Redesigning a small binder for a cricket odorant binding protein

The target was an odorant binding protein from the cricket Gryllus longicercus; the sequence shown may be one domain of it. Proteins of this family carry small, mostly greasy odor molecules in insects. Every structure and outcome described here was computed by a prediction model, and none has been tested by experiment.

Target sequence: MEYYTAVLLAVLFVAVYSGTQRDVKYSVDIGVVFLQECKKQFPGAEPKDIQLYSASNDTKCFLHCYFEKKGIMTGHTAHEDTVMKFINPDGRRKFIDENKWRKDVRNCVTISKRDCVCDTAHVYYLCVLESISRNEKVQRNNSTT

The site combined a greasy surface with a charged rim. Target residues Val32, Leu35, Ile50, Phe62, Leu63, Tyr66 and Phe86 offered hydrophobic and aromatic surface, while Lys39, Lys48, Lys70, Arg92 and Arg93 supplied positive charge.

The binder was a minibinder of 82 residues.

Starting binder sequence: MTEEEKEKQREAIEKLLEWIREYKEEYPDFTADKIVDYGFLNPELLDIISEIEDFNEKFLELADKYVNGELTLDEFLDAIEE

Folding the sequences together gives this model.
């Protein structure tokens, strides 16, 4: 009967662990709540302008706020695995050469460092978008040969 | 609240609902609450979202109901104004 006690403890552990996982998953999937919270914190932000080099400081800080809530960034640091999920929200984007995609995302961290986290987030975001475009072009060209 | 502004918002809403419907044809598990991340990845979609007043969790919940056939367009439009 020794494993009866072990089974009881395992069941209790699984129940607690499962509850924690549900909370984390729910947080990650609710982008509109994070968008609204960050808009409240930076009311001068113009989210439509985030892809412009001329985006306002409030818009850049809004972007950093969203990236922190999504777990994409902490301060000046981007979390590669979370970024890979962000660029592929439902897992449907095909990464023919995933190591190349990851390398390009890591390079964006180096390129984007600025004194202010808001500037860092904005340059990082633009770098990642360019990386997506570049990698997709390569993949299309390879599939035609 | 001009007639021009109402028309632009209605056009943006209809474009967003069409985008969601078309995307769900290929990916049936997609839910409208994921649209914000897709907006950050797609400037055309972000422009559409930016035209929508009161873009919030209630709006996205109603958008899912509409796309799933639980609401007509008129019912959706009435519900978002509540």
């Amino acid at each position: 009967m020794e494993y009866y006690t072990a089974v009881l403890l395992a069941v209790l552990f699984v129940a607690v662990y499962s509850g924690t996982q549900r909370d984390v998953k729910y947080s990650v999937d609710i982008g509109v709540v994070f968008l609204q919270e960050c808009k409240k914190q930076f009311p001068g932000a113009e989210p439509k302008d985030i892809q412009l080099y001329s985006a306002s400081n409030d818009t850049k800080c809004f972007l950093h706020c969203y990236f922190e809530k999504k777990g994409i960034m902490t301060g000046h640091t981007a979390h590669e695995d979370t970024v890979m999920k962000f660029i592929n929200p439902d897992g449907r984007r095909k990464f023919i050469d995933e190591n190349k995609w990851r390398k390009d995302v890591r390079n964006c961290v180096t390129i984007s460092k600025r004194d202010c986290v808001c500037d860092t987030a904005h340059v990082y975001y633009l770098c990642v978008l360019e990386s997506i475009s570049r990698n997709e072009k390569v993949q299309r060209n390879n599939s035609t040969t | 609240m001009t007639e021009e502004e109402k028309e632009k918002q209605r056009e943006a809403i209809e474009k967003l609902l069409e985008w969601i419907r078309e995307y769900k044809e290929e990916y049936p598990d997609f839910t409208a609450d994921k649209i914000v991340d897709y907006g950050f990845l797609n400037p055309e979609l972000l422009d559409i979202i930016s035209e929508i007043e009161d873009f919030n969790e209630k709006f996205l919940e109603l958008a899912d109901k509409y796309v799933n056939g639980e609401l007509t367009l008129d019912e959706f439009l009435d519900a978002i104004e509540e």

In the starting model, the binder's second helix did most of the work. Its Phe40 lay among target Leu35, Ile50, Phe62, Leu63, Tyr66 and Phe86, with Val36 and Leu41 on either side. Binder Asp37 formed a salt bridge with target Lys70 and a hydrogen bond with Tyr66. The third helix added only Pro43, against target Gln51, and Leu46, against Ile50. Each design below was compared with the working design, meaning the best one so far.

The first design carried p.Leu41Gly and p.Asn42Ser, and was expected to hurt binding. Leu41, on the second helix, had covered target Phe86, Ile87 and Pro89; Gly41 kept only a slight contact with Arg93. Residue 42 had no steady contact before or after. Glycine has no side chain to fill the space leucine had occupied, which probably contributed. The working design stayed as it was.

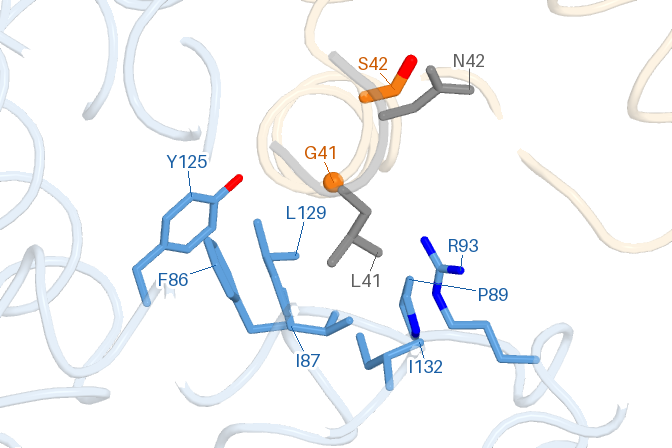
Binder p.Leu41Gly and p.Asn42Ser near target Phe86, Ile87, Pro89 and Arg93, with the old side chains gray, the new ones orange and the target blue. Dashes in these pictures mark polar contacts in a single prediction; the text counts only contacts that most of the models share.

Next came p.Asp37Glu, p.Pro43Leu and p.Leu46Phe together, a trio expected to hurt badly. Asp37 had paired with target Lys70 and Tyr66, Pro43 had touched Gln51, and Leu46 had touched Ile50. The model could not place the new binder reliably, so there were no replacement contacts to read and no way to divide the blame. The working design was kept.

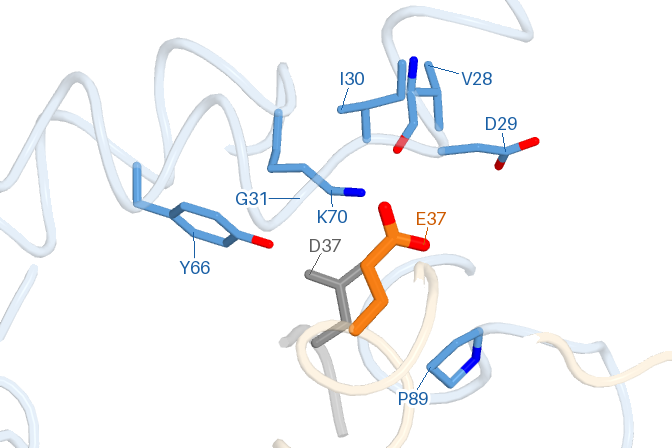
Binder p.Asp37Glu, laid onto the earlier design's pose, near target Tyr66 and Lys70.

The third design joined p.Asp29Glu, in a loop, to p.Val36Tyr, on the second helix. It was expected to hurt badly. Asp29 had only grazed target Arg92, but Val36 had nestled against Gly31, Val32, Leu35 and Tyr66. Again no dependable pose emerged. Tyrosine is much larger than valine and may not have fitted there, though the pair was never separated. Neither change was kept.

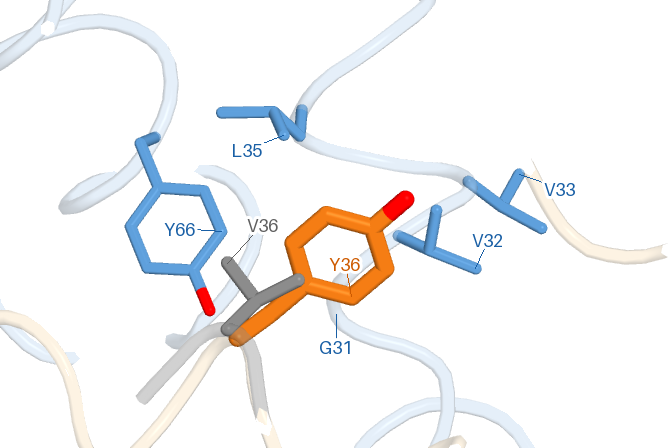
Binder p.Val36Tyr, laid onto the earlier design's pose, near target Gly31, Val32, Leu35 and Tyr66.

p.Tyr23Pro, p.Leu41Ile and p.Glu57Pro were then tried together, and were expected to hurt. The binder shifted on the target. Ile41 lost leucine's greasy contacts and was left with a hydrogen bond from its backbone to target Gln51; binder Tyr27 and Tyr38 also lost their contacts with Arg92, Pro89 and Asp90. A new salt bridge between binder Glu25 and target Arg140 did not make up for this. Proline often disturbs helices, and two prolines entered helices here, a possible cause of the shift. The working design was unchanged.

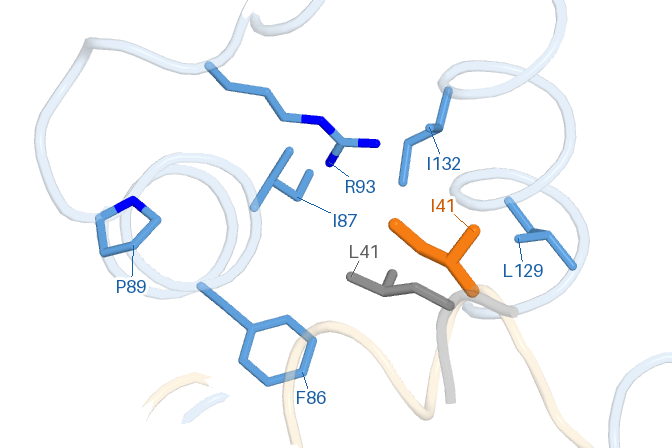
Binder p.Leu41Ile near target Phe86, Ile87, Pro89 and Arg93.

p.Asp37Glu returned, now with p.Leu41Gly, and the pair was expected to hurt badly. Glu37 kept the salt bridge to target Lys70 and the contact with Phe86 but lost the hydrogen bond to Tyr66. Gly41 gave up its side-chain contacts, keeping a backbone hydrogen bond to Arg93. Glutamate has the same charge as aspartate but a longer side chain, so charge alone was probably not enough at position 37. Neither substitution went forward.

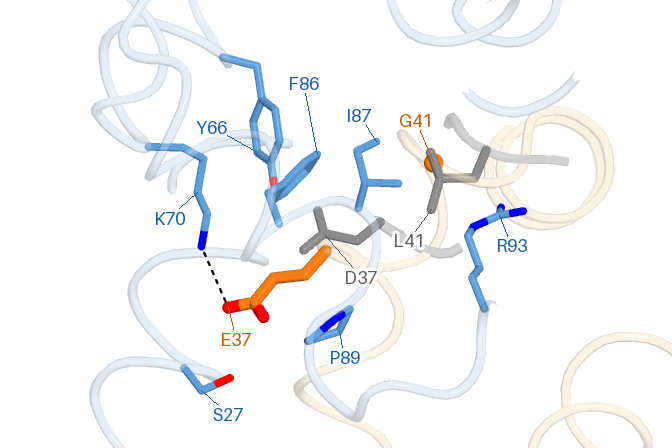
Binder p.Asp37Glu and p.Leu41Gly near target Tyr66, Lys70, Phe86 and Arg93.

The next design paired p.Tyr38Phe with p.Pro43Tyr and was expected to hurt badly. Tyr38 had rested on target Pro89 and hydrogen-bonded to Asp90; Pro43 had sat against Gln51. Phenylalanine lacks the hydroxyl group, so it could not have kept tyrosine's side-chain hydrogen bond. With no trustworthy pose, however, the contribution of each change remained unknown. The working design stood.

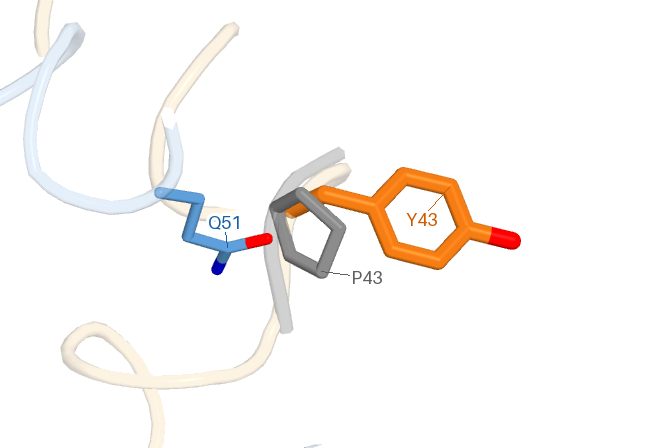
Binder p.Pro43Tyr, laid onto the earlier design's pose, near target Gln51.

p.Asn42Asp and p.Phe55Glu followed, both in loops, and a large loss was expected. Asn42 had no steady partner, whereas Phe55 had lain against target Val32 and Leu35. No reliable pose was found. A charged glutamate is a poor match for two greasy residues, which may account for much of the loss. Both were dropped.

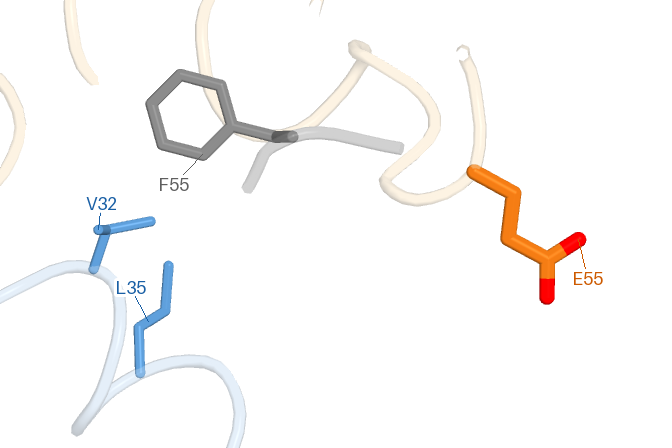
Binder p.Phe55Glu, laid onto the earlier design's pose, near target Val32 and Leu35.

Two third-helix substitutions, p.Pro43Phe and p.Ser50Trp, came next, and together they were expected to help. Phe43 kept the contact with target Gln51 and added Ile50, Tyr125 and Leu129. Ser50 had only brushed Lys48; Trp50 reached Lys39, Ala45, Pro47 and Phe62, and its backbone hydrogen-bonded to Lys39. Two large aromatic side chains probably buried more of the target's greasy surface. Both were carried forward into a new working design.

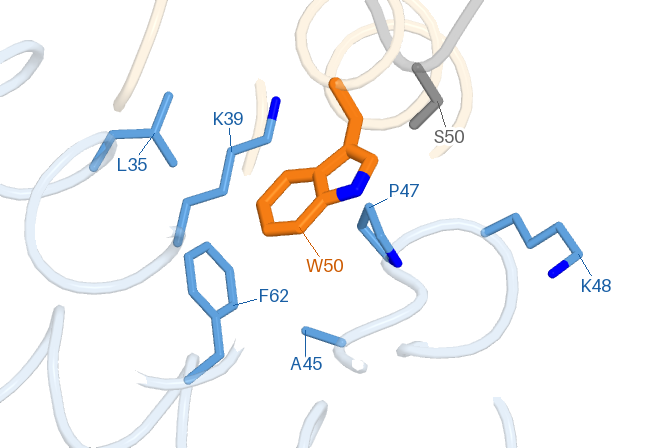
Binder p.Ser50Trp near target Lys39, Ala45, Pro47 and Phe62.

On that background, p.Val36Ala, p.Leu46Phe and p.Glu57Asp were combined, and were expected to hurt badly. Ala36 touched only target Gly31, losing Val32, Leu35 and Tyr66. Phe46, by contrast, gained Leu35 and Phe62 while keeping Pro47, and Asp57 had a weaker hold on Val33. The smaller alanine plausibly left a gap that the added contacts of Phe46 did not offset. The working design was retained.

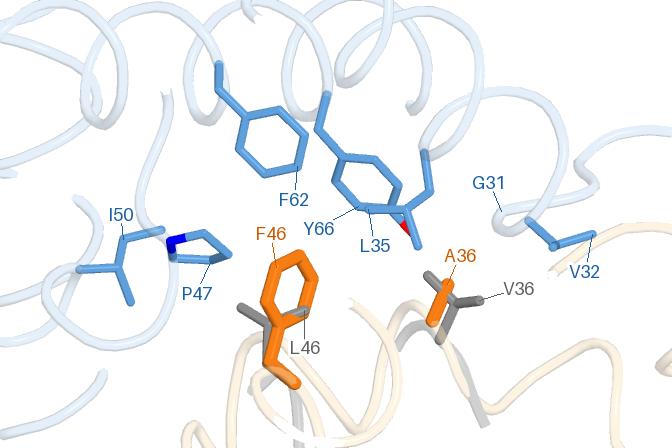
Binder p.Val36Ala and p.Leu46Phe near target Gly31, Val32, Leu35, Pro47 and Phe62.

p.Asp37Leu and p.Phe40His struck two neighboring parts of the second helix, and were expected to hurt badly. Leucine cannot form aspartate's salt bridge with target Lys70, and histidine is smaller and more polar than the phenylalanine that had filled the greasy center of the site. Either loss could have mattered, but the model gave no pose firm enough to show which. Neither was kept.

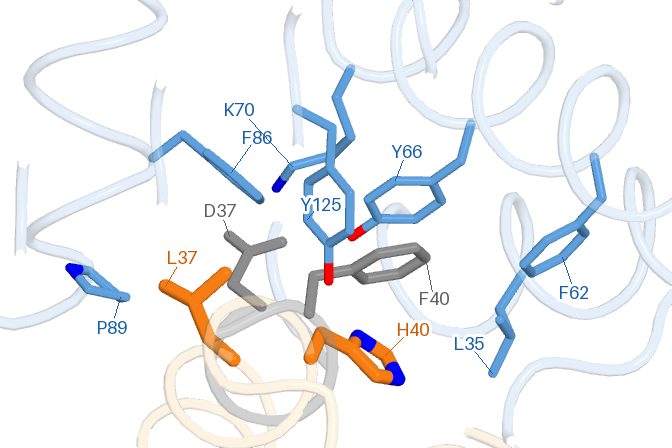
Binder p.Asp37Leu and p.Phe40His, laid onto the earlier design's pose, near target Phe62, Tyr66, Lys70 and Phe86.

The next pair, p.Lys8Glu on the first helix and p.Leu45Ile on the third, was expected to help. Neither residue had a steady target contact before or after, and a few contacts elsewhere disappeared, including a salt bridge between binder Asp29 and target Arg92. The contacts therefore do not explain the gain. Both substitutions joined the working design.

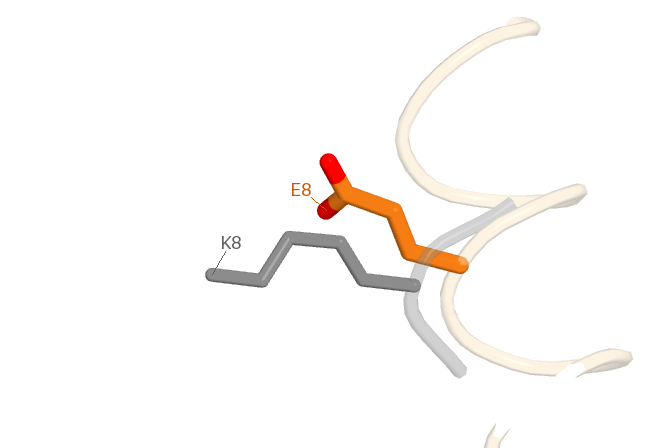
Binder p.Lys8Glu, with no target residue close enough to be drawn.

p.Leu41Gly was tried again, this time with p.Ile48Val, and the pair was expected to hurt. Gly41 lost leucine's contact with target Ile87 and gained a backbone hydrogen bond to Arg93. Residue 48 had no steady contact in either form. Around them, binder Phe40 lost Phe62 and Trp50 lost its backbone hydrogen bond to Lys39. Removing the leucine side chain probably weakened the packing nearby. The working design did not change.

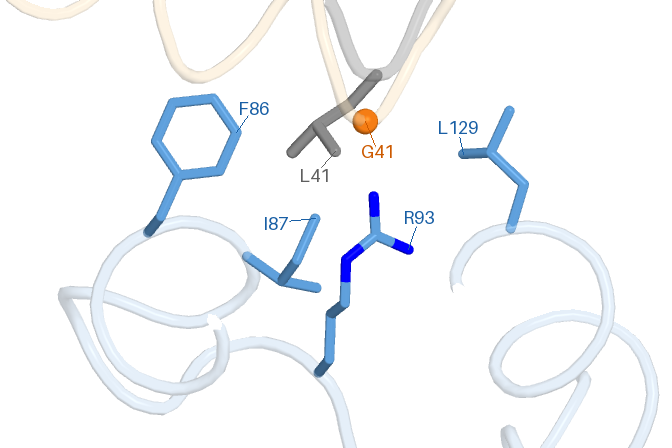
Binder p.Leu41Gly near target Phe86, Ile87 and Arg93.

p.Ile48Val reappeared with p.Asp54Tyr and p.Asn56Asp, and this trio was expected to help. Val48 and Tyr54 made no steady target contact, and Asp56 grazed target Val32 just as Asn56 had. Nothing at the interface accounts for the improvement, nor can it be assigned to one change. All three were carried forward.

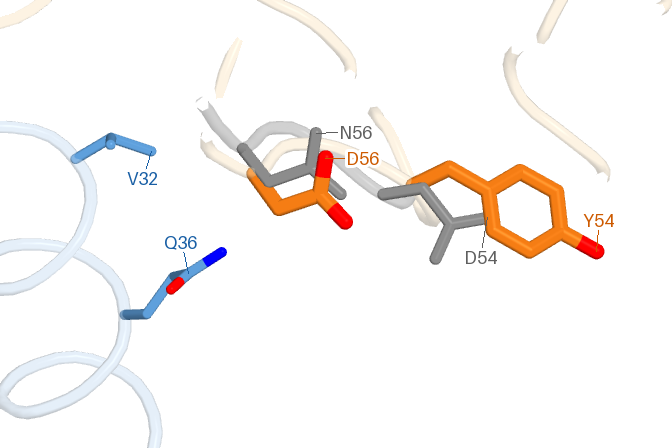
Binder p.Asp54Tyr and p.Asn56Asp near target Val32 and Gln36.

p.Phe40Lys was then joined to p.Leu41Gly, and was expected to hurt badly. Phe40 had covered target Phe62, Leu63, Tyr66 and Phe86; Lys40 held no steady contact at all. The binder shifted, and its Val36 lost Val32, Leu35 and Tyr66. A positive charge is poorly suited to so greasy a spot, a likely part of the failure. The working design was kept.

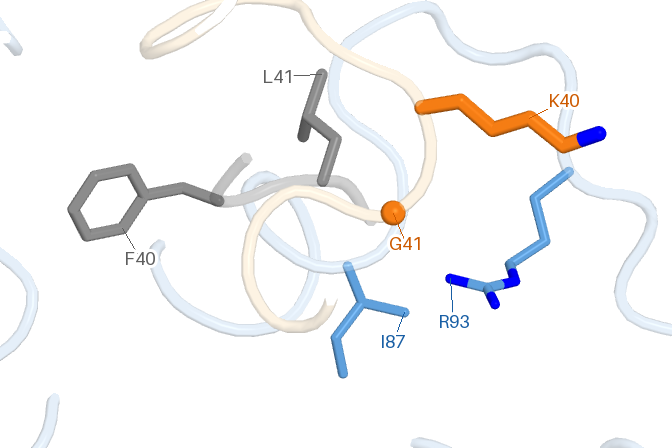
Binder p.Phe40Lys and p.Leu41Gly near target Ile87 and Arg93, with the old binder laid onto the new pose.

p.Phe43Pro, p.Asp47Lys and p.Trp50Ser altered three third-helix positions, two of them returning to their starting residues. The set was expected to hurt. Pro43 kept only target Gln51, Ser50 barely met Lys48, and Lys47 still lay against Lys48. Losing two large aromatic side chains probably cost buried surface, though the lysine change came with them. None was adopted.

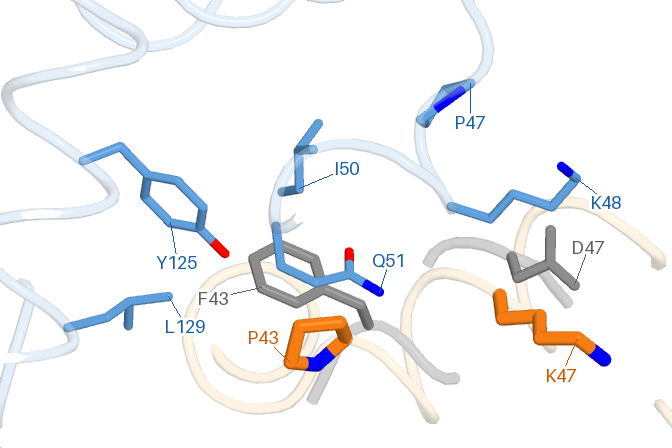
Binder p.Phe43Pro and p.Asp47Lys near target Pro47, Lys48, Ile50, Gln51, Tyr125 and Leu129.

p.Tyr23Trp and p.Phe40Leu were expected to hurt as well. Leu40 held on to target Tyr66 and Phe86, and to the backbone hydrogen bond with Tyr125, but lost Phe62 and Leu63. Trp23 lost tyrosine's faint touch on Arg92. Leucine is greasy but smaller than phenylalanine and not aromatic, so it probably filled the site less well. The working design stayed in place.

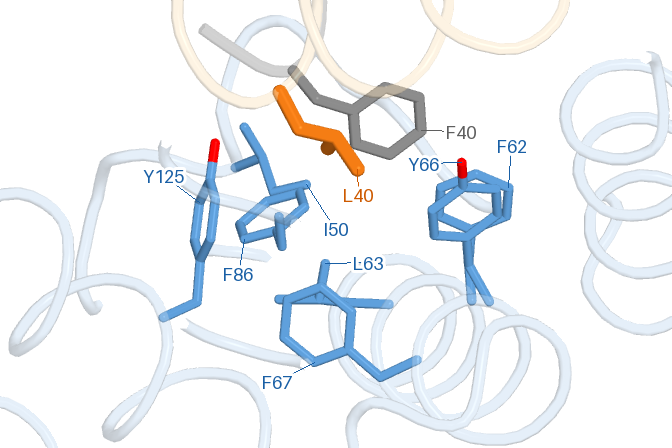
Binder p.Phe40Leu near target Phe62, Leu63, Tyr66, Phe86 and Tyr125.

p.Asp47Pro and p.Asp56Glu came together, and the result was expected to hurt. The binder adopted a different pose: Pro47 touched target Gln51 instead of Lys48, and Glu56 lost the slight contact with Val32. Proline has no charge to offer a lysine and can disrupt a helix, either of which may have contributed. Both were set aside.

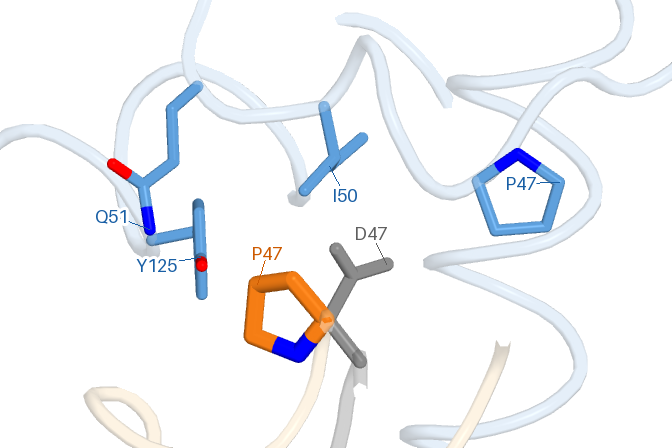
Binder p.Asp47Pro near target Pro47, Ile50 and Gln51, with the old binder laid onto the new pose.

p.Leu46Ile and p.Phe55Tyr followed, and were expected to hurt badly. The pose shifted. Ile46 exchanged target Pro47 for Leu35, while Tyr55 kept Val32 but lost Leu35 and the backbone hydrogen bond to Gln36. Binder Val36 and Asp37 lost contacts too. Tyrosine's added hydroxyl may have been unwelcome beside greasy residues, but the two changes cannot be separated. Neither entered the working design.

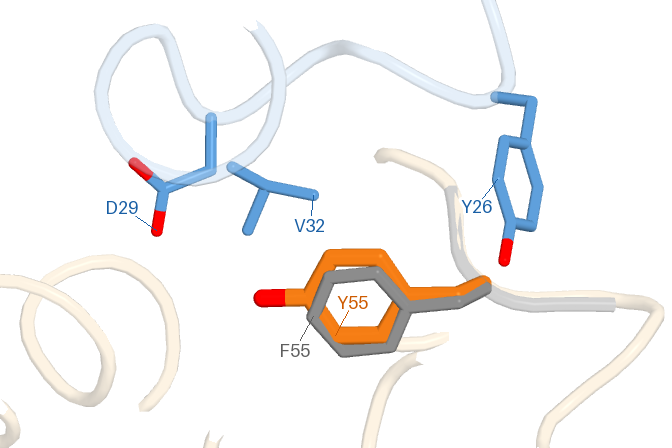
Binder p.Phe55Tyr near target Asp29 and Val32, with the old binder laid onto the new pose.

p.Asp47Trp and p.Trp50Gln were also expected to hurt badly. Trp47 stayed against target Lys48 and added a side-chain hydrogen bond to its backbone. Gln50 hydrogen-bonded to Glu46 and to the backbone of Lys48, but of tryptophan's packing contacts it kept only Pro47. The new polar contacts evidently did not repay the loss, perhaps because glutamine covers less greasy surface. The working design was left unchanged.

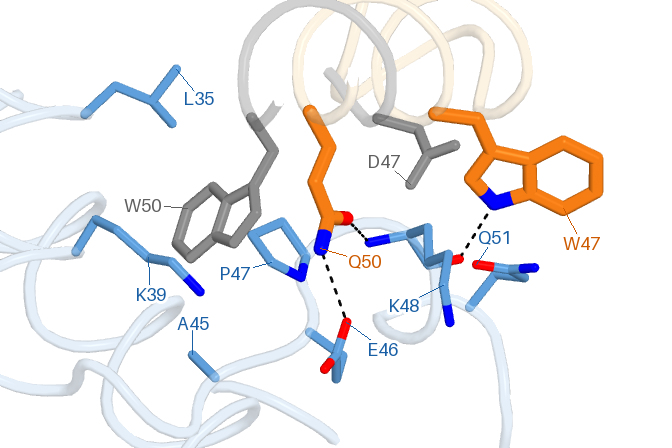
Binder p.Asp47Trp and p.Trp50Gln near target Lys39, Ala45, Glu46, Pro47 and Lys48.

The best design overall was therefore the one carrying p.Lys8Glu, p.Pro43Phe, p.Leu45Ile, p.Ile48Val, p.Ser50Trp, p.Asp54Tyr and p.Asn56Asp. It was expected to bind far better than the starting design, with a confidently predicted interface.

Final binder sequence: MTEEEKEEQREAIEKLLEWIREYKEEYPDFTADKIVDYGFLNFEILDVIWEIEYFDEKFLELADKYVNGELTLDEFLDAIEE

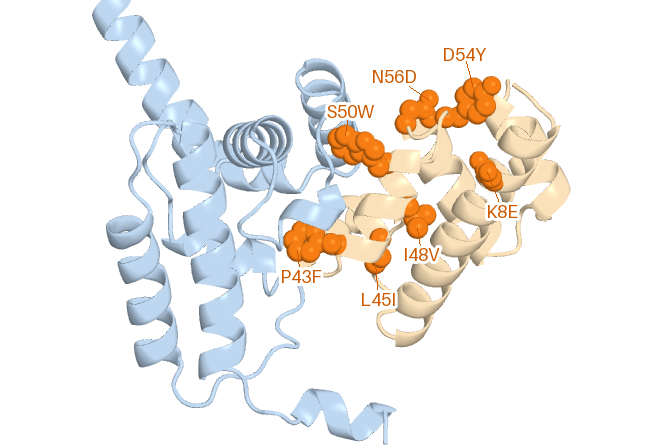
The whole final complex, with the target pale blue, the binder pale orange and the side chains that differ from the start shown as orange spheres.

The predictions favored a binder that presses a greasy, partly aromatic face onto this target and places negative charge beside its lysines. At the center, binder position 40 called for phenylalanine; histidine, lysine and leucine all fared worse, each alongside another change. Position 36 favored valine, with alanine apparently too small and tyrosine perhaps too large. Position 41 favored leucine over glycine or isoleucine, and position 55 favored phenylalanine over glutamate or tyrosine. On the third helix, Phe43 and Trp50 gained together, and designs that removed either or both did worse. Leu46 was also best left alone, since neither phenylalanine nor isoleucine appeared in a better design.

Among the charged positions, Asp37 suited target Lys70 and Tyr66, and even glutamate was no substitute in the combinations tried. Asp47, beside target Lys48, was not improved by lysine, proline or tryptophan. What to avoid, then, is charge or lost bulk in the greasy center, proline within the binder's helices where it was newly introduced, and polar contacts bought at the price of packing. These lessons keep some doubt, because every design combined several substitutions. The gains from positions 8, 45, 48, 54 and 56 had no visible cause at the interface, a reminder that contacts alone do not explain every prediction.